Target, an SMI1/KNR4 family protein from Streptomyces: MINDYHQAVVGLLGEPRNVFANHGAWQLIEESLGMSLPQDYKDLVDEYAPVQVNGHLYLEHPANEFYELGTWIDETIEDFRGTDWEAGFSCPGYEKSGPSFGGHGGMIPLACTDRSEYVFLAPGVNSGQWRILSCDRDWNDLHEHRMEFSEWLYRYLMGEDMFEPGQGVFYAGPVRLESLPIAAGDRKSEWFGPHREI

Starting binder, a nanobody: EVQLLESGGGLVQPGGSLRLSCAASGFTISDYIMSWVRQAPGKGPEWVSAISDGDGTTDYADSVKGRFTISRDNSKNTLYLQMNSLRAEDTAVYYCAKARYMRVALLHYRGQGTLVTVSS

Backbone model:
């Protein structure tokens, strides 16, 4: 049921707003990284970003000139590269080399939260399948999810604890969505996904 | 060009005070969330405080509430952090940042930082 997770996420979020759907903006990011990003991530960002989900998860769009996703990715890579990742740090798939960020097999930041938690994309160890790694606000450990972004987001929206350790944020009822600024002084707007029984 | 220049760090004994300044150019600080983030050696960035765009609502990490005060002077385009009752665990490089989110510890559009050392 591989392509069901994108549709399942749309079913939880409601009708896409498509504020900035623009293929040219992704080209700049992918050229800078030297790699293509997963299509399911790009599609969901095109459909819904810039948005904050449940007052928690931020999704930004590369065409939002006020706060560009590509700039955020580059700065986040720089910040994480500048951190001393010595003794005790758990980084699945990087045990020998230590954590690596950026193109060429490193972790790529995809999103963050209002609690300084991060969601990273990482290549699978053996073939083709992406991994999602997430970390808590203190950057103590990376928690591995062997799934594509659309499945990770679906599980997150269904209340699974996708951020270690066991302090998952559960949001009963329809998913709450808030616009993020595209210009200085923008007002927030809020809307909800379809009714649901959880 | 967006530029941020932190100053005011130094060596201080526990219980002491410092006032950090952050001079901004290339943008108007009252149009953005402005934040202080600190990074101790071998640790990830720690969000310290932020002041919102517009009305200037402030927020603080639990570890500094009651001891630190964030403020800004819009006429000088300058952000401040008044740090009182300093403790050894406050030792870090302090960065100011143009932020998009009130409580995110990332160092987007940051200065070079100013070192605060609290030592007896």
């Amino acid at each position: 049921m591989i392509n069901d997770y994108h549709q399942a996420v749309v079913g939880l979020l409601g009708e896409p707003r498509n504020v900035f759907a623009n293929h040219g903006a992704w080209q700049l990011i992918e050229e800078s990284l030297g790699m293509s990003l997963p299509q399911d991530y790009k599609d969901l960002v095109d459909e819904y970003a810039p948005v904050q989900v449940n007052g928690h998860l931020y999704l930004e769009h590369p065409a939002n000139e006020f706060y560009e996703l590509g700039t955020w990715i580059d700065e986040t890579i720089e910040d994480f590269r500048g951190t001393d990742w010595e003794a005790g740090f758990s980084c699945p798939g990087y045990e020998k080399s230590g954590p690596s960020f950026g193109g060429h097999g490193g972790m790529i930041p995809l999103a963050c939260t209002d609690r300084s938690e991060y969601v990273f994309l990482a290549p699978g160890v053996n073939s083709g399948q992406w991994r999602i790694l997430s970390c808590d606000r203190d950057w103590n450990d990376l928690h591995e999810h062997r799934m594509e972004f659309s499945e990770w987001l679906y599980r997150y929206l269904m209340g699974e604890d996708m951020f270690e350790p066991g302090q998952g944020v559960f949001y009963a009822g329809p998913v709450r969505l808030e616009s993020l600024p595209i210009a200085a002084g923008d007002r927030k707007s809020e809307w909800f996904g379809p009714h649901r029984e959880i | 060009e967006v530029q941020l220049l932190e100053s005011g760090g130094g060596l201080v004994q526990p219980g002491g005070s410092l006032r950090l300044s952050c001079a901004a150019s290339g943008f108007t600080i009252s149009d953005y969330i402005m934040s202080w983030v600190r990074q101790a050696p071998g640790k990830g960035p720690e969000w310290v405080s932020a002041i919102s765009d517009g009305d200037g609502t402030t927020d603080y990490a639990d570890s500094v509430k009651g001891r630190f005060t964030i403020s800004r002077d819009n006429s000088k385009n300058t952000l401040y952090l008044q740090m009182n009752s300093l403790r050894a665990e406050d030792t870090a490089v302090y960065y100011c940042a143009k932020a998009r989110y009130m409580r995110v510890a990332l160092l987007h559009y940051r200065g070079q930082g100013t070192l605060v050392t609290v030592s007896s």

All structures and binding effects described here are computed predictions, and none has been measured.

## Trial 1

How would Y32V + Y101A in the binder change its interaction with the target?

Result: It is predicted to weaken it. In the parent, meaning the best design so far, Y32 in the CDR1 loop rests against target F66. Y101 in CDR3 lies against target Y58, E60 and C112 and hydrogen-bonds to E60. Both substitutions remove an aromatic ring, which may cost useful packing, but the variant cannot be placed reliably on the target. The starting design remains the parent.

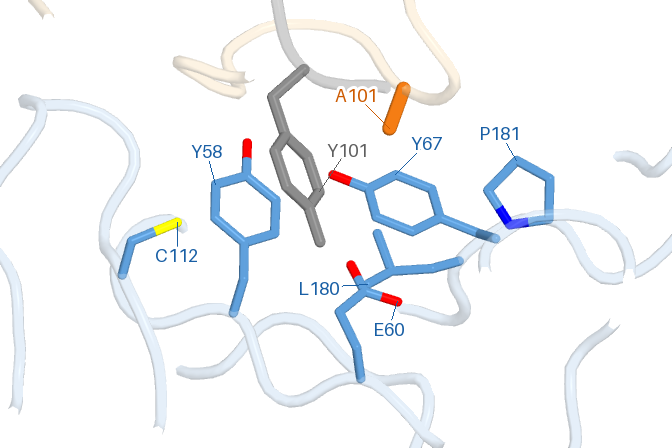
Y101A is shown near target Y58, E60 and C112, with the old side chain gray, the new one orange and target residues blue. The close-ups each come from a single predicted structure, whose polar contacts are dashed; a bond that most other predictions lack is treated as absent in the text.

## Trial 2

Claim: the A105P + H108R variant binds better than the parent. Agree or disagree?

Result: Disagree; it is predicted to bind worse and is dropped. In the parent's CDR3, the A105 backbone hydrogen-bonds to target S116, and H108 contacts target E75. Proline restricts the backbone, while arginine adds length and positive charge. With no dependable model of this complex, neither can be singled out.

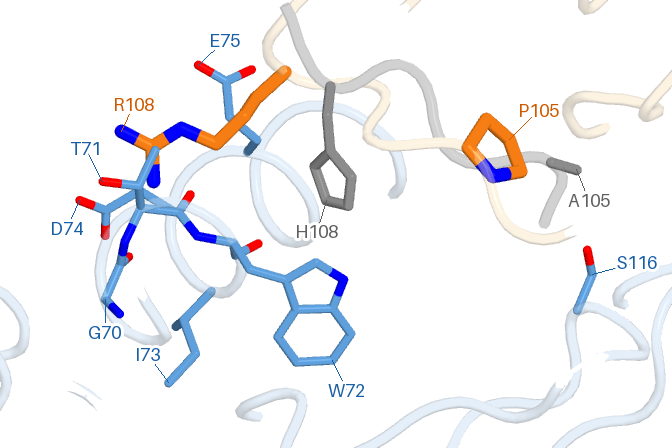
A105P + H108R is laid onto the parent's pose, near target E75 and S116.

## Trial 3

Is it true that Y101V + R103Y would leave binding unaffected?

Result: No, predicted binding drops, so the parent stays. Valine cannot reproduce the hydrogen bond from binder Y101 to target E60. Tyrosine removes the positive charge of CDR3 residue R103, which lies against acidic target D114 and bonds through its backbone to target S116. Either loss could matter, though the variant's placement is uncertain.

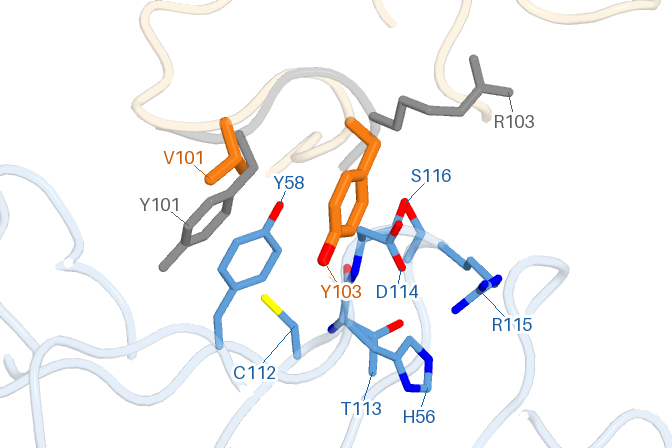
Y101V + R103Y is overlaid on the parent's pose, beside target Y58, C112, D114 and S116.

## Trial 4

Could Y32I + R100K give the binder a tighter hold?

Result: No, the predicted hold is looser, and the pair is discarded. In the parent, Y32 contacts target F66, and CDR3 residue R100 contacts target Y67. Isoleucine and lysine lack the flat groups of tyrosine and arginine, which may suit these aromatic neighbors better. No reliable structure emerges to check that idea.

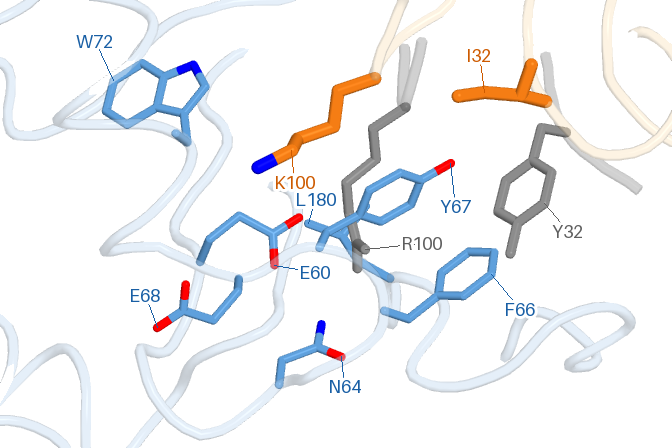
Y32I + R100K is shown with target F66 and Y67.

## Trial 5

Would R100W + A105P disrupt binding?

Result: No, it enhances predicted binding, and this variant becomes the parent. Where binder R100 lay against target Y67, W100 reaches Y67, E68, T71 and W72 and hydrogen-bonds to E60. Its broad indole ring, with one hydrogen-bond donor, seems well matched to this aromatic and acidic patch.

Binder P105 loses alanine's backbone bond to target S116 and only grazes the surface. Elsewhere, binder L107 gains contact with target W139, and binder H108 meets target E78 and bonds to the E75 backbone, while binder Y101 leaves target C112. The contacts point toward tryptophan, but proline may help shape the loop, so the credit belongs to the pair.

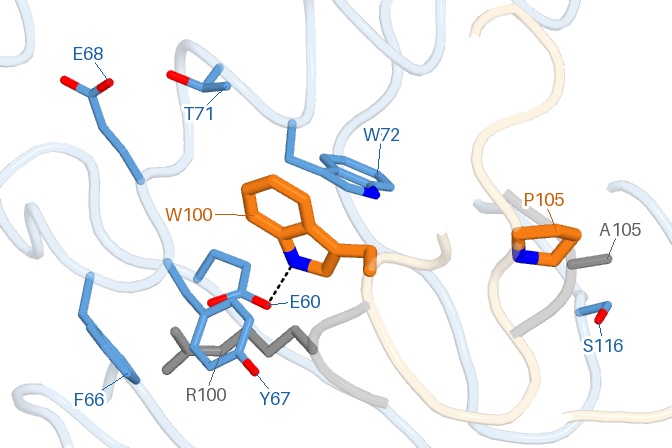
R100W + A105P is shown with target E60, Y67, W72 and S116.

## Trial 6

How would Y101N change the interaction?

Result: It would weaken it greatly, according to the prediction, so Y101 stays. This binder tyrosine touches target Y58, E60 and Y67 and hydrogen-bonds to E60. The variant has no trustworthy pose, but short, polar asparagine probably fills the space beside those two target rings poorly.

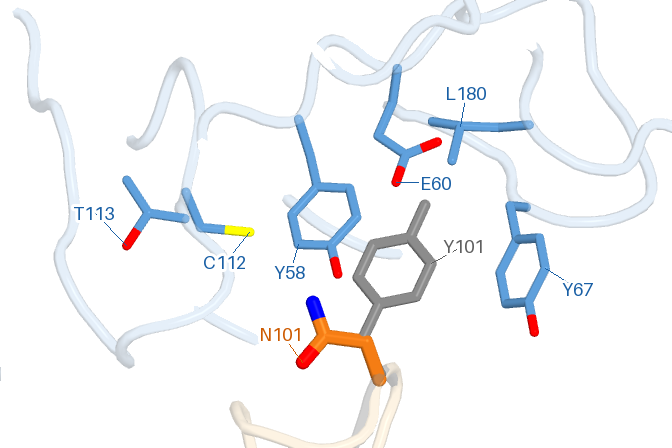
Y101N is laid onto the parent's pose, among target Y58, E60 and Y67.

## Trial 7

Claim: P105T + H108Q improves on the parent. Agree or disagree?

Result: Disagree; computed binding is far worse, and the parent is kept. Binder H108 sits against target E75, E78 and D79, hydrogen-bonding to D79 and the E75 backbone. In the variant the binder shifts, and its Q108 merely brushes target Y67, E68, T71 and E75. Binder position 105 makes little contact either way. Losing histidine's fit along the acidic helix is a plausible cause, although removing proline may also loosen the loop.

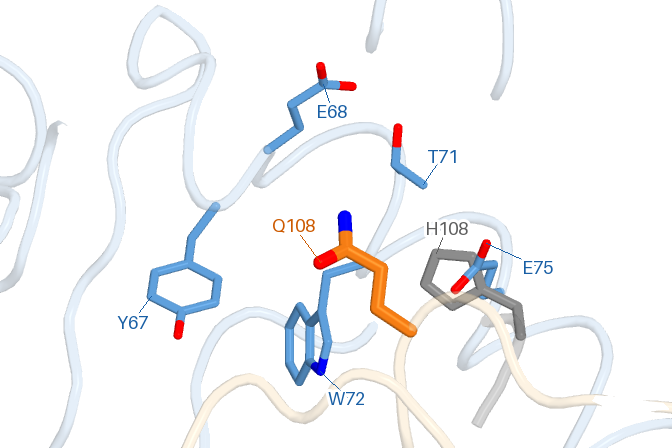
H108Q is shown near target Y67, T71 and E75, with the parent laid onto the new pose.

## Trial 8

Is it true that Y101F + L106F would make no difference to binding?

Result: No, predicted binding falls sharply, and neither is kept. Binder F101 lacks the hydroxyl that bonds to target E60. In CDR3, F106 puts a bulkier ring where leucine rests against target E75. Crowding at the helix or the missing bond could contribute, but the complex is too uncertain to tell.

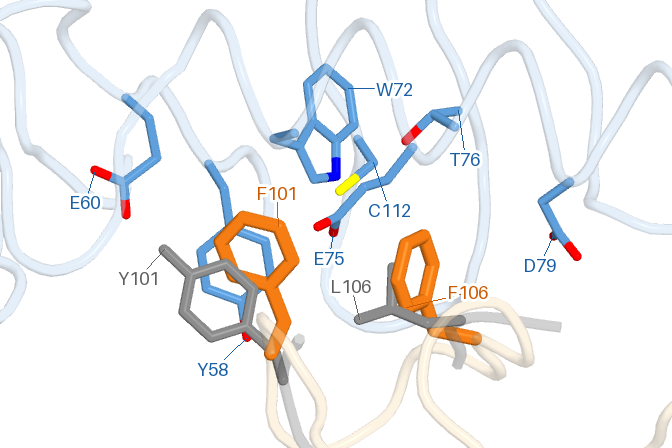
Y101F + L106F is shown with target Y58, E60, E75 and T76.

## Trial 9

Could W100I + Y101Q tighten the binder's hold?

Result: No, a much looser hold is predicted, and the parent stands. Isoleucine lacks the broad face that binder W100 offers target Y67 and W72, and its side chain cannot bond to target E60. Glutamine puts a polar amide in place of the ring beside target Y58. Reduced packing is a reasonable inference, though no convincing pose is found.

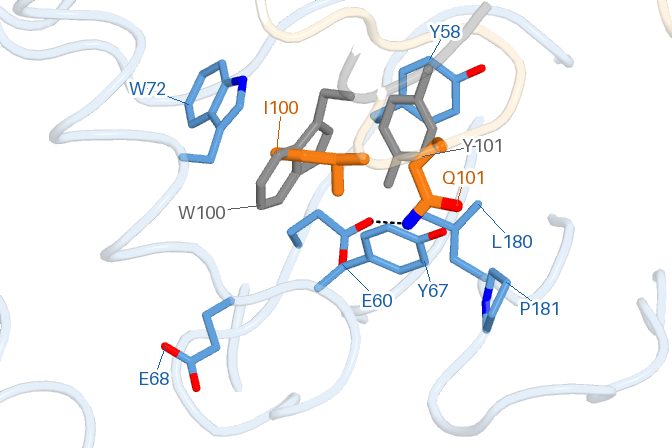
W100I + Y101Q appears beside target Y58, E60, Y67 and W72.

## Trial 10

Would Y101M + Y109H disrupt binding?

Result: No, predicted binding improves, and both substitutions carry forward. Binder M101 keeps tyrosine's contacts with target Y58, E60 and Y67 without its hydrogen bond, suggesting that packing matters more here. In CDR3, H109 hydrogen-bonds to target E75, which Y109 scarcely reached.

Binder R103 gains a salt bridge to target D114 but loses its backbone bond to target S116. Binder W100 leaves target T71 and bonds to the E68 backbone, and binder L107 loses packing against target D79. Neither substitution is tested alone, so their shares in the gain are unknown.

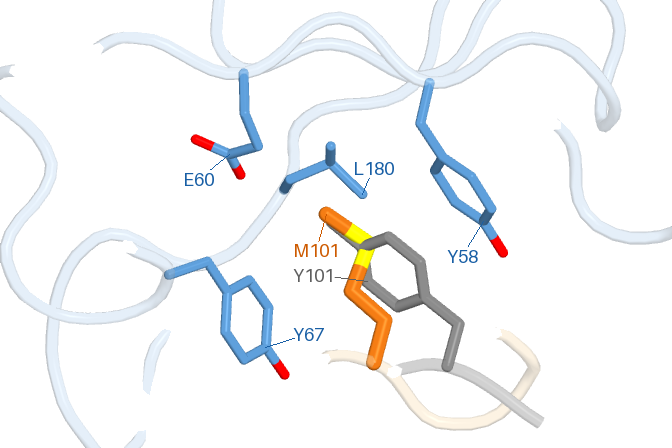
Y101M is shown among target Y58, E60, Y67 and L180.

## Trial 11

How would W100R + H109Y alter the interaction?

Result: It is expected to weaken it greatly, so the parent is retained. Both binder positions return to their starting residues, removing the indole against target Y67 and W72 and the histidine bonded to target E75. The variant cannot be positioned with confidence, and either loss may be responsible.

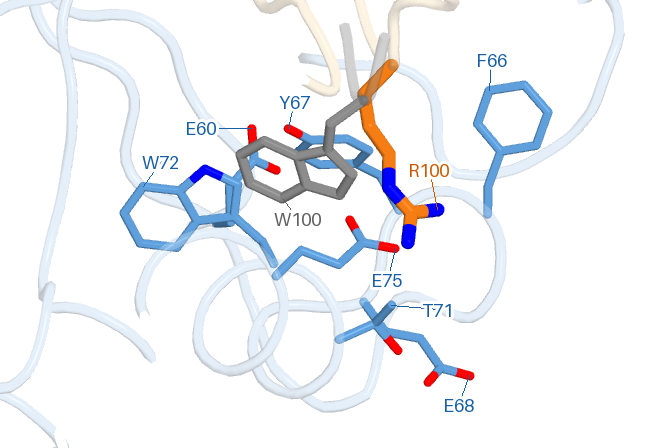
W100R is shown near target E60, Y67, E68 and W72.

## Trial 12

Claim: R103Y + L107Q makes a better binder than the parent. Agree or disagree?

Result: Disagree; it is modelled as binding far worse and is set aside. Tyrosine cannot keep the salt bridge from binder R103 to target D114. CDR3 residue L107 bonds through its backbone to target D79 and leans on target W139, a ring that probably suits leucine better than polar glutamine. Without a reliable pose, both explanations remain tentative.

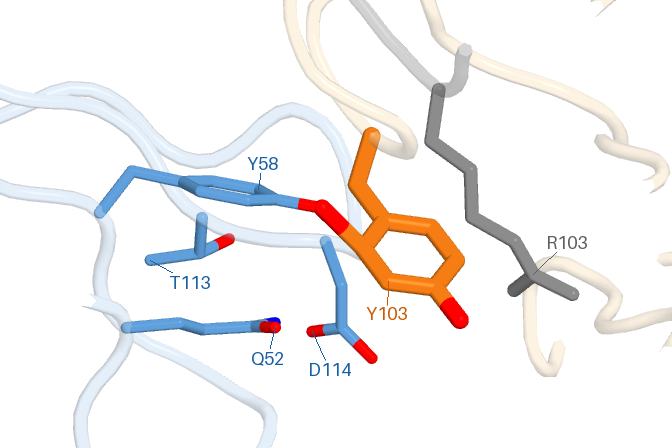
R103Y appears with target Y58, T113 and D114.

## Trial 13

Is it true that W100R + M101Y would leave binding unchanged?

Result: No, computed binding drops steeply, and the parent stays. Locally, both binder residues look reasonable: R100 still touches target Y67 and W72, and Y101 regains its hydrogen bond to target E60. However, the binder shifts. Its R103 loses the salt bridge to target D114, its V104 leaves target C112, and its L107 leaves target W139. The cost may therefore be spread along the loop.

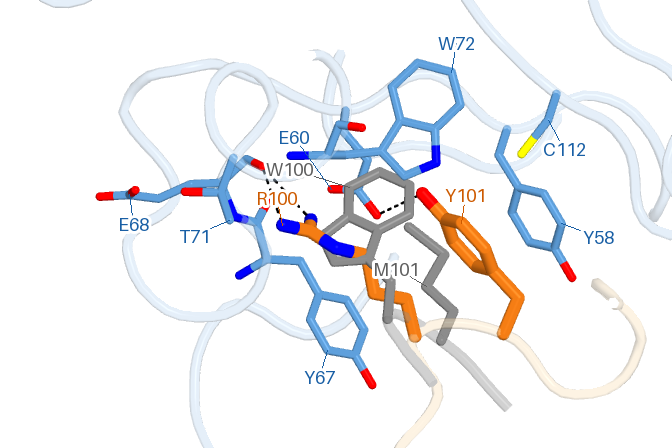
W100R + M101Y is shown with target Y58, E60, Y67 and W72.

## Trial 14

Could R103G give the binder a tighter hold?

Result: Yes, a much tighter hold is predicted, and this variant becomes the parent. The salt bridge to target D114 disappears, and binder G103 forms a backbone-to-backbone hydrogen bond with target S116. The binder's framework also gains contacts: its G44 backbone bonds to target N140, and its W47 settles against target R115 and S116. Binder W100 loses its bond to the target E68 backbone.

Glycine's small size and flexibility probably allow a closer fit that is worth more than the charge pair.

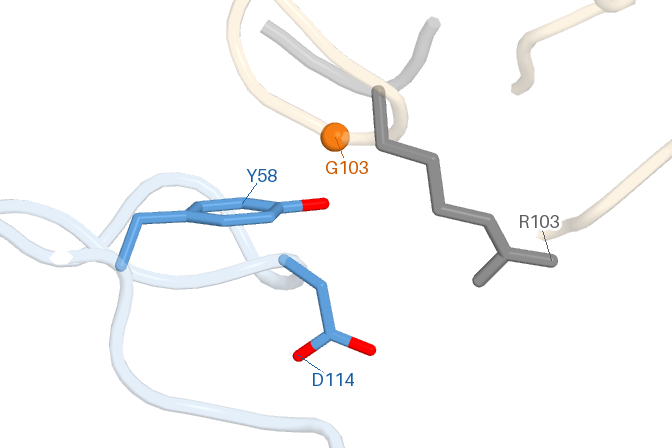
R103G is shown beside target Y58 and D114.

## Trial 15

Would G103P disrupt binding?

Result: Yes, predicted binding is severely disrupted, so glycine stays. Binder P103 touches target Y58, but the backbone bond to target S116 is gone. The binder moves, making new framework contacts with target F80, E86 and W139, while its G44 leaves target N140 and its W47 leaves target S116. Proline is rigid and has no backbone NH, so it probably cannot support the arrangement glycine allows.

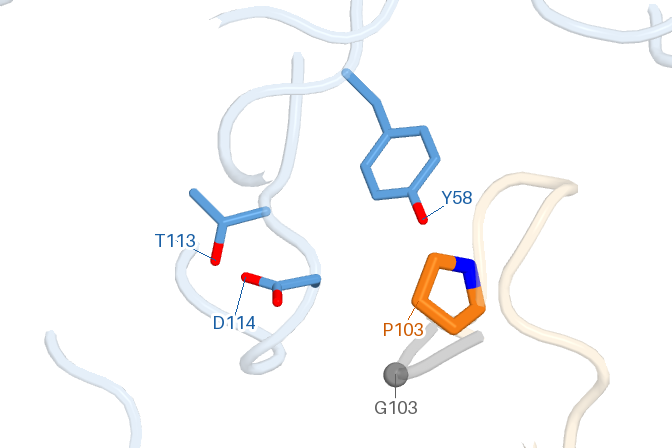
G103P is shown near target Y58, T113 and D114.

## Trial 16

How would W100L + G103R change the interaction?

Result: It would weaken the predicted interaction greatly, and both are dropped. Leucine offers less surface than binder W100 to target Y67 and W72 and cannot replace its bond to target E60. Arginine at binder position 103 undoes the favorable glycine substitution beside target S116. That reversal alone might explain the drop, and no dependable structure reveals leucine's part.

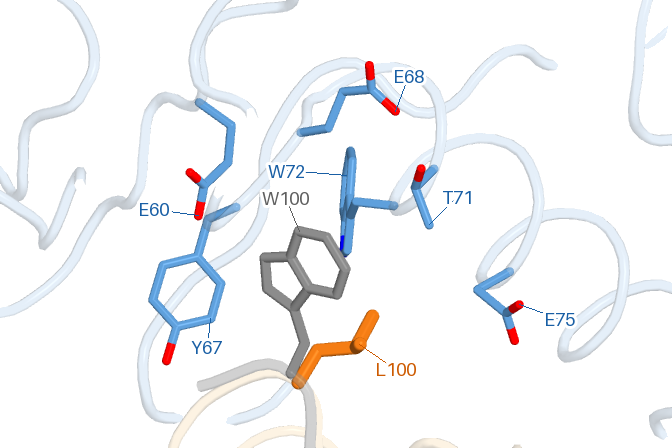
W100L is overlaid on the parent's pose, near target E60, Y67 and W72.

## Trial 17

Claim: the W100R + M101H variant outperforms the parent. Agree or disagree?

Result: Disagree; its predicted binding is far worse, and the parent is kept. Binder R100 retains contact with target Y67 and W72 and forms a salt bridge to E60. Binder H101 keeps methionine's target neighbors, Y58, E60, Y67 and L180, and adds a hydrogen bond to E60. Position 100 loses packing against target E68 and T71, and binder L106 leaves target E75, but the contacts do not readily explain so large a drop.

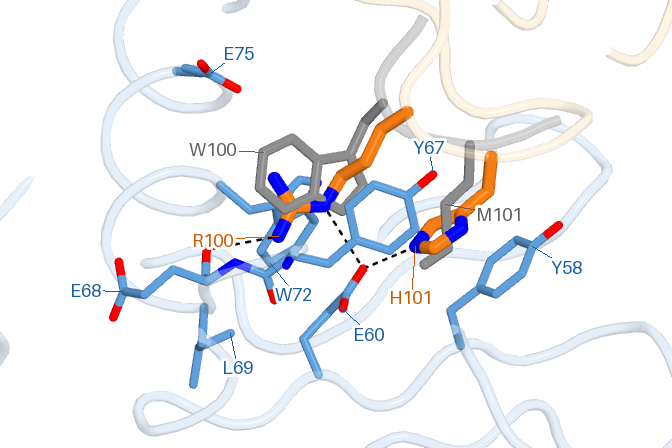
W100R + M101H appears among target Y58, E60, Y67 and W72.

## What this target wants

The best design carries R100W + Y101M + R103G + A105P + Y109H and is predicted to bind far better than the start, with a confidently modelled interface.

Final sequence: EVQLLESGGGLVQPGGSLRLSCAASGFTISDYIMSWVRQAPGKGPEWVSAISDGDGTTDYADSVKGRFTISRDNSKNTLYLQMNSLRAEDTAVYYCAKAWMMGVPLLHHRGQGTLVTVSS

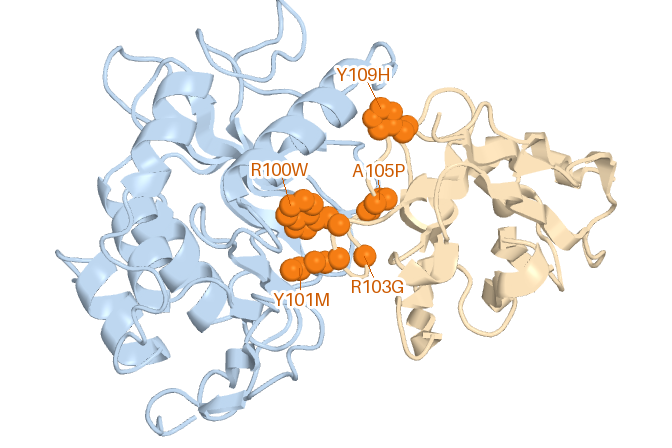
The whole final complex is shown with the target pale blue, the binder pale orange and side chains that differ from the start as orange spheres.

The predictions favor an interface carried mainly by CDR3, with large, mostly nonpolar side chains at binder positions 100 and 101. Tryptophan at 100 covers target Y67 and W72 and bonds to E60, while methionine at 101 lies against target Y58, Y67 and L180. Both arrived with partner substitutions. The clearest single gain is glycine at 103, which bonds to the target S116 backbone and appears to let framework residues G44 and W47 reach the target.

Along the target's acidic helix, the favored design keeps binder L106 against E75, H108 against E78 and D79, and L107 against D79 and nearby target W139. It also has proline at 105 and histidine at 109, each supported only as part of a pair.

The predictions argue against asparagine at 101 and arginine or proline at 103. Every pair that replaces W100, L106, L107 or H108 also fares worse. Although the site is acidic, the predictions favor close packing and backbone fit over adding salt bridges from CDR3.